# Editing a nanobody against KhpA

The target was the bacterial RNA-binding protein KhpA: MKQLVETIVKALVDSPEEVVVTEIAGEQSVTYEIKVGQKDTGKVIGKMGHTAQAIRTIIRAASAKTGKSATVQIDSMNDEQAETGLEEEQ

The starting nanobody, numbered sequentially along its chain, was: QVQLVESGGGLVQAGDSLRLSCAASGLTSSINELGWFRQAPGREREFVASILWSGTPHYGTDSVKGRFAISRDNAKNTMYLQMNSLKPEDTAVYYCAAEAVRRGKFGYFYWGQGTQVTVSS

Predicted structure:
């Protein structure tokens, strides 16, 4: 499952070497945290999240064999800034 | 802003039914699905069920799938979880949540305050 997710995401991005997929397995669920280069987040998420939803759908179908549900989270790899309090409206 | 408010929790006996409601406001087109999670004391929060905008449901485990039914009323922006044949193991705080696209991120970022469900034997 982790390798399948990596393969799909790497095919979508410009910097496949920056793709990191982490599998966080719980008792009844699994979370795939997908981190990509900052410039690639839009390519993996897609307009209105359509690409990310497609990835989630495939993963859920594949995970059904294990009796666990899957969730997907996508973020950028270089998230070192302090994000709190950055509410610049505009 | 997105707000999710759960209701319908309570104390019931094993074998009883409950229907939880999640009133959603401030939903945007960036919301992909709504879901229910639950957390029992001393345990990790776990996925229970979710429903896509299309109405397609997804359930966490076979024991939940046979007893729980998720639905939504798009006109009221309300999601429901019908819980039948309740067992003491179903005792938990039940959370409504929304999966969204947000600032280059995708995932469940919006959560309600939770409603307590207690099932006595």
């Amino acid at each position: 499952m982790k390798q399948l997710v990596e393969t799909i995401v790497k095919a979508l991005v410009d910097s496949p070497e920056e793709v990191v997929v982490t599998e966080i397995a719980g008792e009844q669920s699994v979370t795939y945290e997908i981190k990509v280069g900052q410039k690639d987040t839009g390519k993996v998420i897609g307009k209105m999240g359509h690409t990310a939803q497609a990835i989630r759908t495939i993963i859920r179908a594949a995970s059904a064999k294990t009796g666990k549900s899957a969730t997907v989270q996508i973020d950028s790899m270089n998230d070192e800034q302090a994000e709190t309090g950055l509410e610049e409206e505009q | 802003q997105v707000q999710l408010v759960e209701s319908g929790g309570g104390l019931v006996q094993a074998g009883d039914s409950l229907r939880l409601s999640c009133a959603a406001s401030g939903l945007t087109s960036s919301i992909n699905e709504l879901g229910w999670f639950r957390q029992a004391p001393g345990r990790e929060r776990e996925f229970v069920a979710s429903i896509l905008w299309s109405g397609t449901p997804h359930y966490g485990t076979d024991s939940v799938k046979g007893r729980f039914a998720i639905s939504r009323d798009n006109a009221k922006n309300t999601m429901y979880l019908q819980m039948n044949s309740l067992k003491p193991e179903d005792t938990a705080v039940y959370y409504c949540a929304a999966e969204a696209v947000r600032r280059g991120k995708f995932g469940y970022f919006y959560w309600g305050q939770g409603t307590q469900v207690t099932v006595s034997s």

All structures and outcomes described here are unverified predictions from a structural model, not measurements.

## The binding loops and KhpA's arginines

The first design combined Ser50Tyr and His58Tyr in CDR2 with Gly107Leu in CDR3. Versus the starting sequence, it was predicted to bind far worse. The nanobody's His58 had rested against KhpA's Arg60, while Ser50 had grazed that arginine and Gly107 had grazed the target's Val72. Afterward, the model could not place the nanobody with confidence. Larger side chains may have crowded the interface, but no single edit could be blamed.

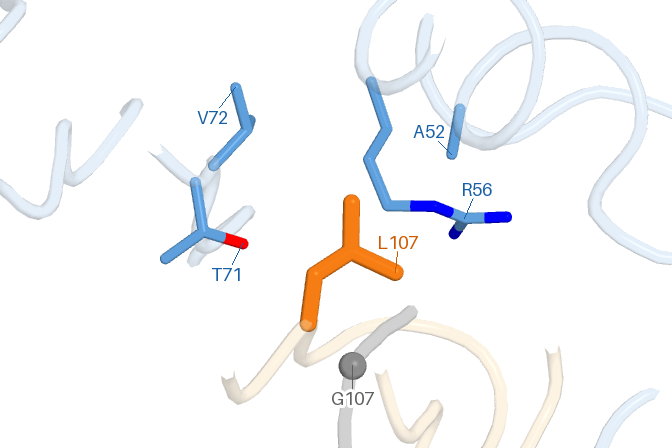
Gly107Leu near KhpA's Ala52, Arg56, Thr71 and Val72, with the old side chain gray, the new one orange and target residues blue. Here and below, any dashes link polar atoms that lie close in one sampled model; the discussion ignores those that don't recur across predictions.

On the next prediction, Val101Ala in CDR3 would leave binding about the same. Valine had packed against the target's Ile45, whereas the shorter alanine only brushed Ile45, Met48 and Gly49. That hydrophobic contact apparently contributed little, and the parent sequence, the best so far, stayed unchanged.

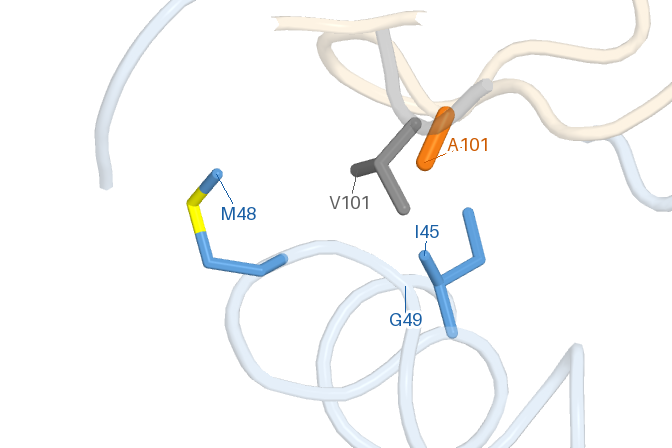
Val101Ala beside KhpA's Ile45, Met48 and Gly49.

With the parent sequence as the baseline, Glu33Lys in CDR1 lowered predicted affinity. The glutamate had formed salt bridges with Arg56 and Arg60, on a KhpA helix, and the lysine variant had no reliable placement. Reversing the charge probably replaced attraction to those arginines with repulsion.

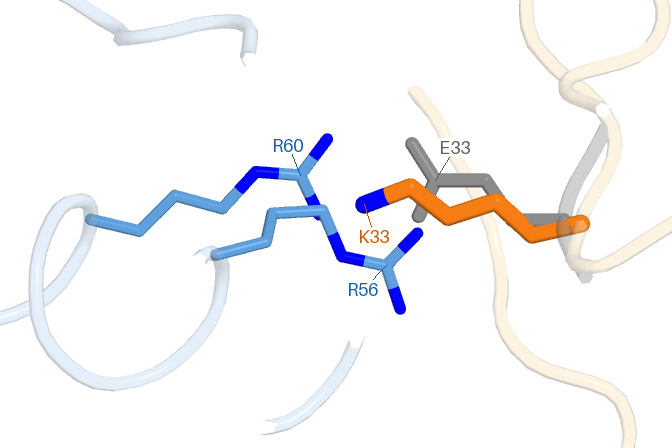
Glu33Lys, laid onto the earlier design's pose, with KhpA's Arg56 and Arg60.

With His58Phe alone, the modelled complex formed about as readily as before. Both rings packed against the target's Arg60. A flat ring can lie along an arginine side chain, and histidine's polar nitrogens seemed unnecessary for that job. The edit was not adopted.

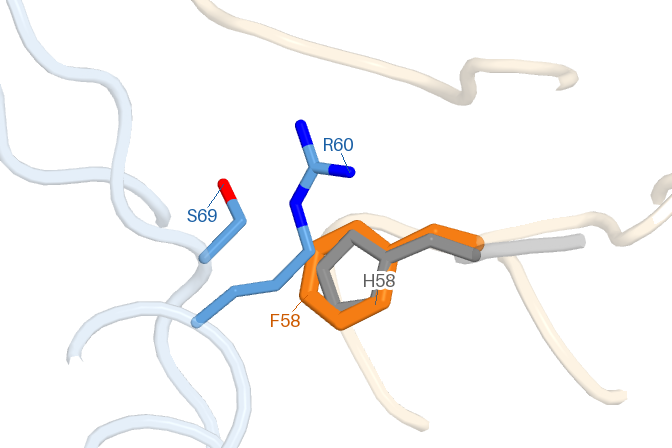
His58Phe near KhpA's Arg60 and Ser69.

## Around Asp75, Gln53 and Arg60 on KhpA

Versus the parent sequence, Lys105Trp in CDR3 was predicted to bind far worse. The lysine had lain against Asp75, on a target strand, and formed a salt bridge with it. With tryptophan, no convincing arrangement of the complex emerged. A bulky, neutral ring cannot make that charge pair, so lost charge, poor fit or both could have been responsible.

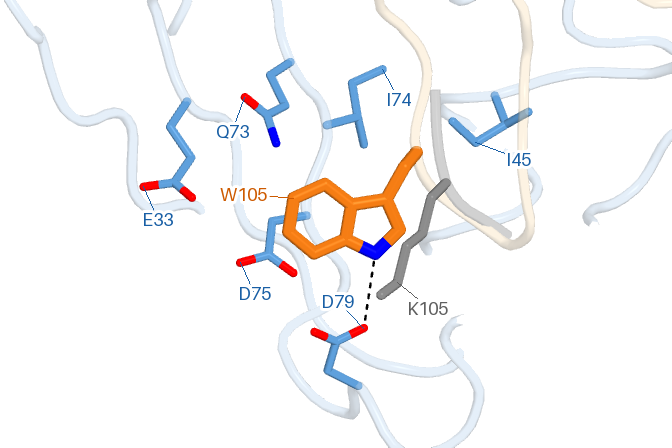
Lys105Trp near KhpA's Gln73, Ile74, Asp75 and Asp79.

The model indicated that Asn32Phe/His58Phe/Lys105Arg would make binding stronger, and this design became the parent sequence. In CDR1, Asn32 had packed against and hydrogen-bonded to the target's Gln53. Phe32 gave up the hydrogen bond but covered a wider patch, made of Met48, Gly49 and Gln53. Phe58 stayed against Arg60, Arg105 preserved the salt bridge to Asp75, and the nanobody's Phe106 gained a contact with Arg56. Since His58Phe alone had changed little, the broader packing at position 32 was a plausible contributor, though it was never tested separately.

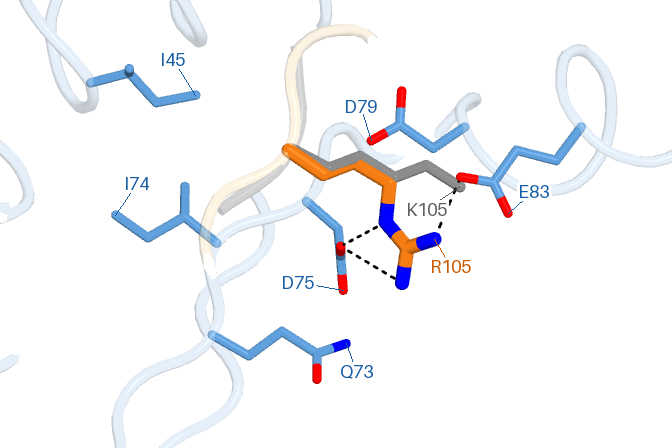
Lys105Arg near KhpA's Ile74, Asp75, Asp79 and Glu83.

Measured against that new parent in the model, Phe58Tyr/Phe109Thr raised predicted affinity, and both edits were carried forward. Tyr58 retained the contact with KhpA's Arg60 and also reached Ser69, a polar neighbor that may suit its hydroxyl group. In CDR3, Phe109 had only skimmed the target's Gln73, and Thr109 made no lasting contact. Elsewhere, framework Phe47 picked up Thr71, while Phe106 traded Arg56 for Val72. Either edit could have driven the gain. Tyrosine was evidently acceptable at position 58, which shifted suspicion for the first design's result toward Ser50Tyr or Gly107Leu.

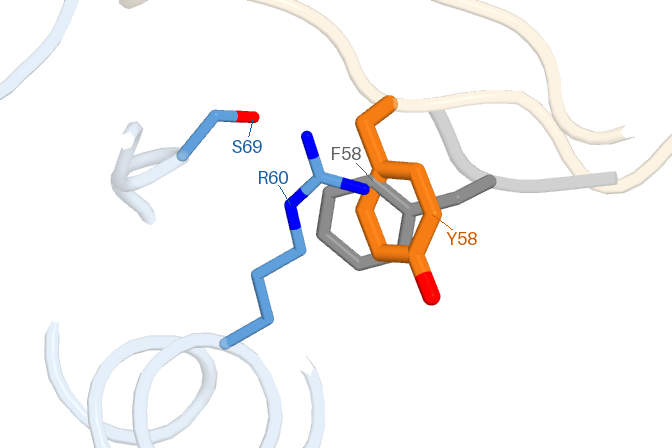
Phe58Tyr beside KhpA's Arg60 and Ser69.

## CDR3 and the neighboring loops

After Arg102Ser, the complex was predicted to form about as readily as the parent's. Neither side chain at this CDR3 position held a persistent contact with KhpA, which probably explained why removing a positive charge mattered so little. The parent sequence kept its arginine.

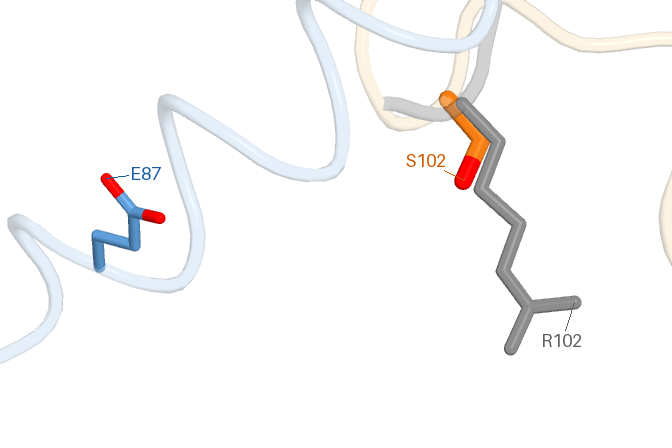
Arg102Ser with KhpA's Glu87.

Compared with the parent sequence, Glu33Leu/Val101Asn bound far worse in the model, which no longer settled on a trustworthy complex. In the parent, Glu33 had paired with the target's Arg60, and Val101 had packed against Ile45 and Leu86. The edits removed an acid from beside an arginine and put a polar amide by hydrophobic residues. The earlier single edits made Glu33 the likelier source of trouble, but asparagine at 101 could have added to it.

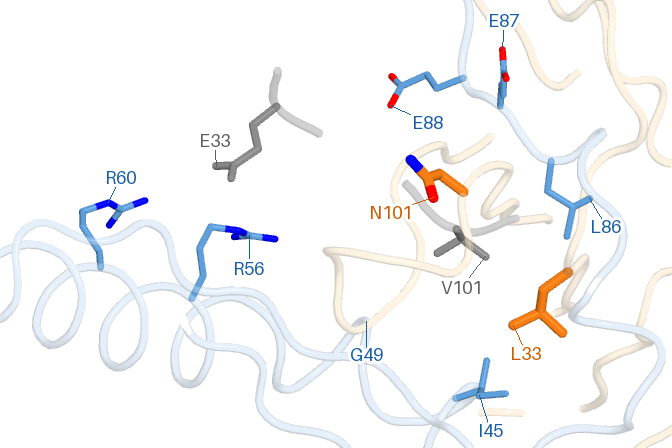
Glu33Leu/Val101Asn near KhpA's Ile45, Arg56, Arg60 and Leu86.

By the next prediction, Tyr59Arg/Val101Lys would make little difference to binding. In CDR2, Arg59 touched the target's Ser69 as lightly as tyrosine had. Lys101 still packed against Ile45, perhaps using the hydrocarbon part of its side chain, but lost Leu86, and Phe106 lost its contact with Val72. Position 101 thus seemed able to accept even a charged residue. Neither edit was kept.

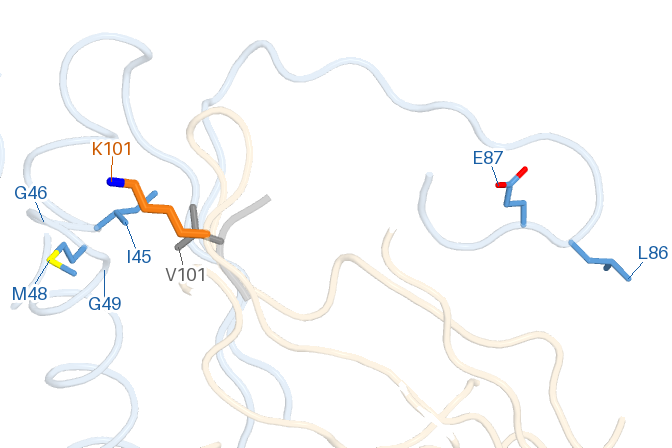
Val101Lys near KhpA's Ile45, Met48, Gly49 and Leu86.

Taking the parent sequence as the reference, Tyr110Val held predicted affinity near baseline. This CDR3 tyrosine had made only glancing contact with KhpA's Glu87, and valine had no stable partner on the target. There was apparently little to lose, and the parent stood.

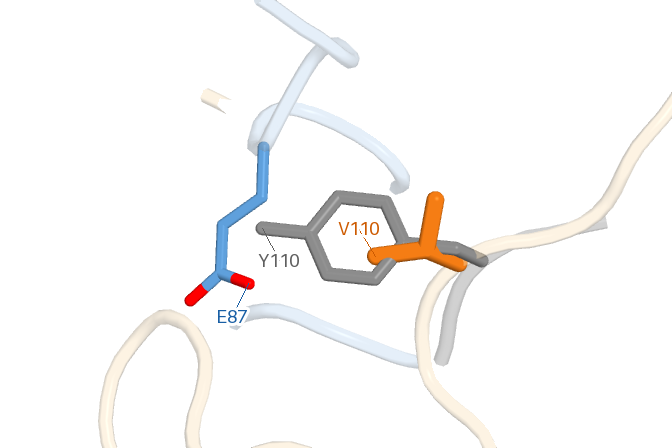
Tyr110Val with KhpA's Glu87.

With Glu99Gly/Arg105Lys, both in CDR3, the modelled complex formed less readily. Glycine gave up Glu99's salt bridge to the target's Arg56, and Lys105 touched Asp75 without forming one. The nanobody also shifted: Val101 moved from Ile45 to Gly49, Phe106 moved from Val72 to Arg56, and Tyr108 gained a hydrogen bond to Gln73 involving the backbone. The new contacts apparently did not make up for the two missing charge pairs.

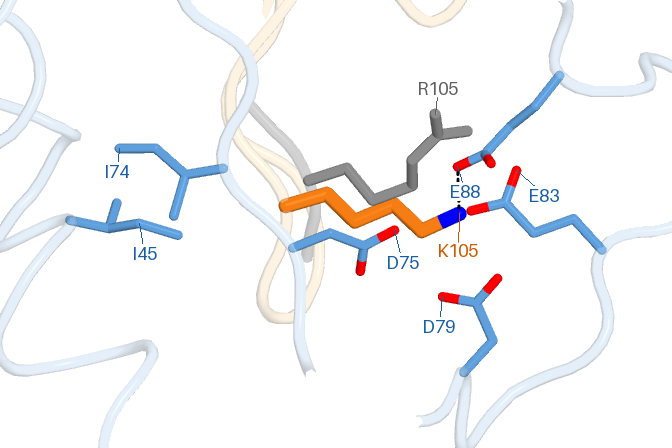
Arg105Lys near KhpA's Ile74, Asp75, Asp79 and Glu83.

## CDR3 along KhpA's strands and helices

Versus the parent sequence, Leu52Tyr/Arg103His/Gly107Phe was expected to bind far worse. All three original residues had made only faint contacts with the target: Leu52 in CDR2 with Arg56, Arg103 with Ala82 and Glu87, and Gly107 with Val72 and Gln73. The variant could not be docked with confidence, and such light contacts did not explain why. This was the second large loss involving a bulky replacement for Gly107, hinting that the loop needed glycine's small size or flexibility, though other edits were present both times.

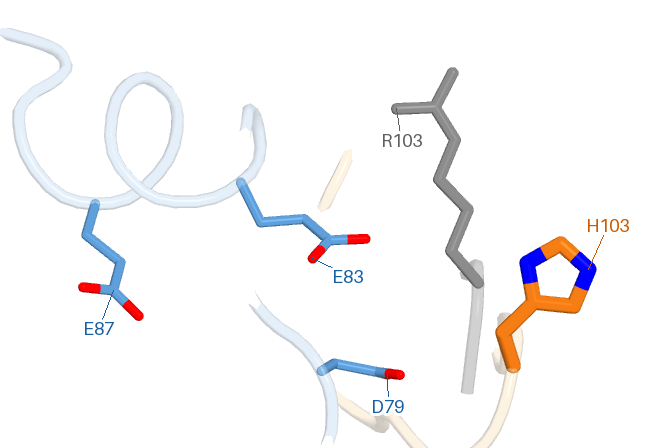
Arg103His near KhpA's Asp79, Glu83 and Glu87.

On this model, Gly104Thr/Phe106Leu would make binding far weaker. Phe106 had nestled among KhpA's helical residues Ile45, Ala52 and Gln53 and its strand residues Val72 and Ile74, with a backbone-to-backbone hydrogen bond to Ile74. Gly104 had sat lightly against Thr41, Ile45, Ala82 and Thr84. The edited design had no dependable binding position. Leucine may have underfilled the ring's largely hydrophobic site, or threonine may have distorted the loop.

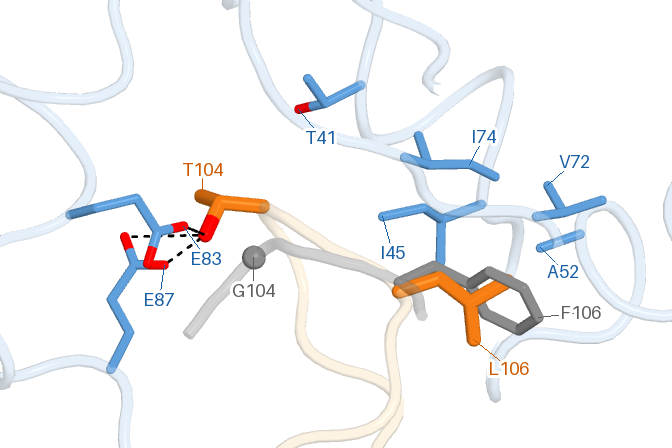
Gly104Thr/Phe106Leu near KhpA's Thr41, Ile45, Ala52, Val72 and Ile74.

Relative to the parent sequence, Arg105Lys on its own kept predicted affinity about level and was not adopted. Like arginine, lysine both packed against the target's Asp75 and formed a salt bridge with it, so either long, positive side chain seemed to serve. This pointed to Glu99Gly as the main cause of the loss in the Glu99Gly/Arg105Lys design.

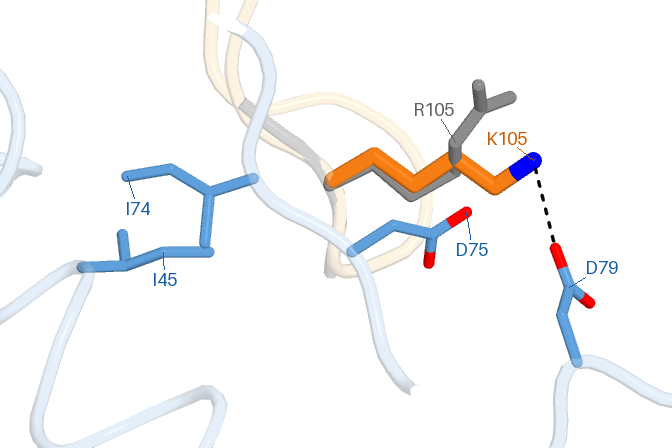
Arg105Lys near KhpA's Ile45, Ile74, Asp75 and Asp79.

Upon Tyr108Trp in CDR3, the complex was predicted to form more readily. Tyrosine had only brushed KhpA's Arg60 and Thr71, whereas tryptophan packed against Thr71 on the strand. Its larger double ring probably closed a gap there, turning a marginal contact into a useful one. This design became the parent sequence.

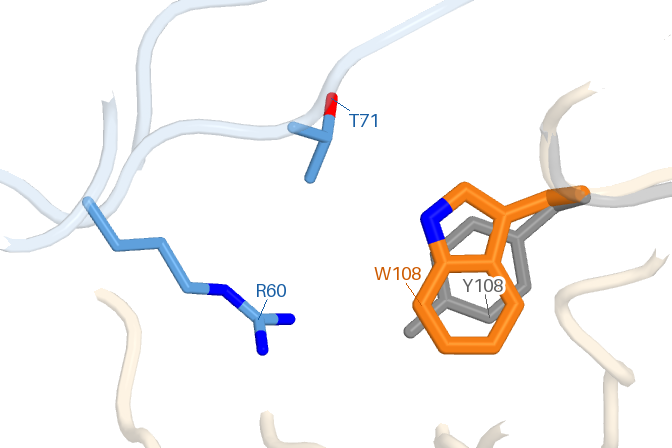
Tyr108Trp beside KhpA's Arg60 and Thr71.

Against that parent, Tyr59Ser/Phe106Ile was predicted to bind far worse. Tyr59 had scarcely touched the target's Ser69, while Phe106 had again been seated among Ile45, Ala52, Gln53, Val72 and Ile74, hydrogen-bonded to the Ile74 backbone. The model found no credible fit for the variant. Position 59 had already accepted arginine in another design, so losing the ring at 106 was the likelier cause. Isoleucine is hydrophobic too, but its shorter, branched shape may not fill the same space.

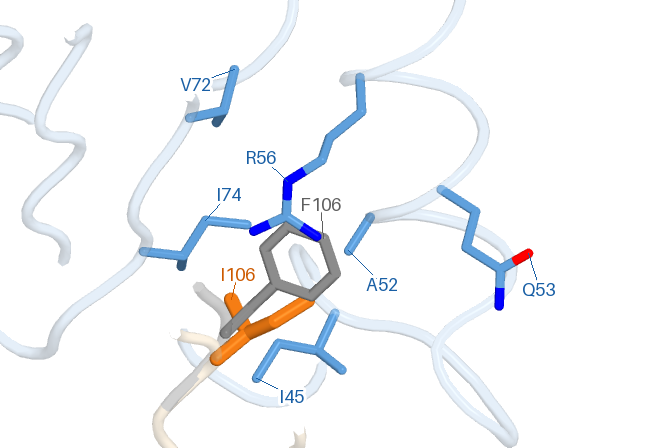
Phe106Ile among KhpA's Ile45, Ala52, Gln53, Arg56, Val72 and Ile74.

## What the predictions favor at this surface

The best design overall carried Asn32Phe/His58Tyr/Lys105Arg/Tyr108Trp/Phe109Thr. It was predicted to bind far better than the starting nanobody, with moderate confidence in the modelled interface.

Its sequence was: QVQLVESGGGLVQAGDSLRLSCAASGLTSSIFELGWFRQAPGREREFVASILWSGTPYYGTDSVKGRFAISRDNAKNTMYLQMNSLKPEDTAVYYCAAEAVRRGRFGWTYWGQGTQVTVSS

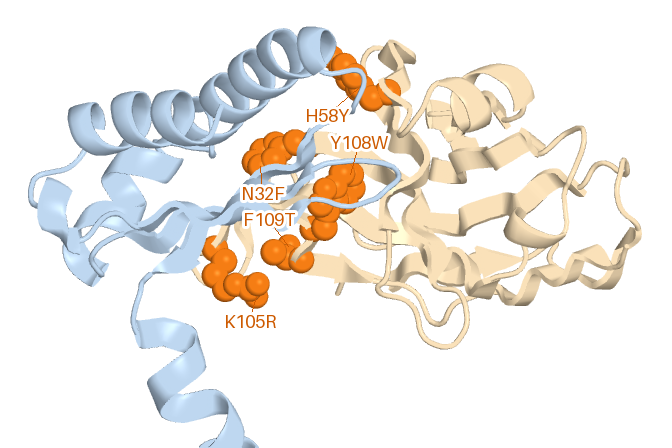
The whole final complex, with KhpA pale blue, the nanobody pale orange and side chains that differ from the start as orange spheres.

The predictions favored an aromatic anchor supported by complementary charges. The nanobody's Phe106 sat between KhpA's helices and strand, with its backbone bonded to Ile74. Acids at binder positions 33 and 99 matched the target's Arg56 and Arg60, while lysine or arginine at 105 matched Asp75.

Around that core, the model favored aromatic side chains: Trp108 against the target's Thr71, Tyr58 against Arg60 and Phe32 against Gln53. Only the tryptophan's benefit was shown by a single edit. The framework added contacts that no edit probed, with Arg43 pairing with KhpA's Glu27, Phe47 resting on Ser69 and Thr61 hydrogen-bonding to Gln28. Framework Glu46 also lay near Glu27, a possible source of repulsion. Binder positions 59, 101, 102 and 110 tolerated some substitutions without predicted gain.

The predictions argued against reversing the charge at 33 or putting tryptophan at 105. From combined edits, and so less certainly, they also argued against removing the acid at 33 or 99, enlarging Gly104 or Gly107, and swapping Phe106 for a smaller aliphatic side chain.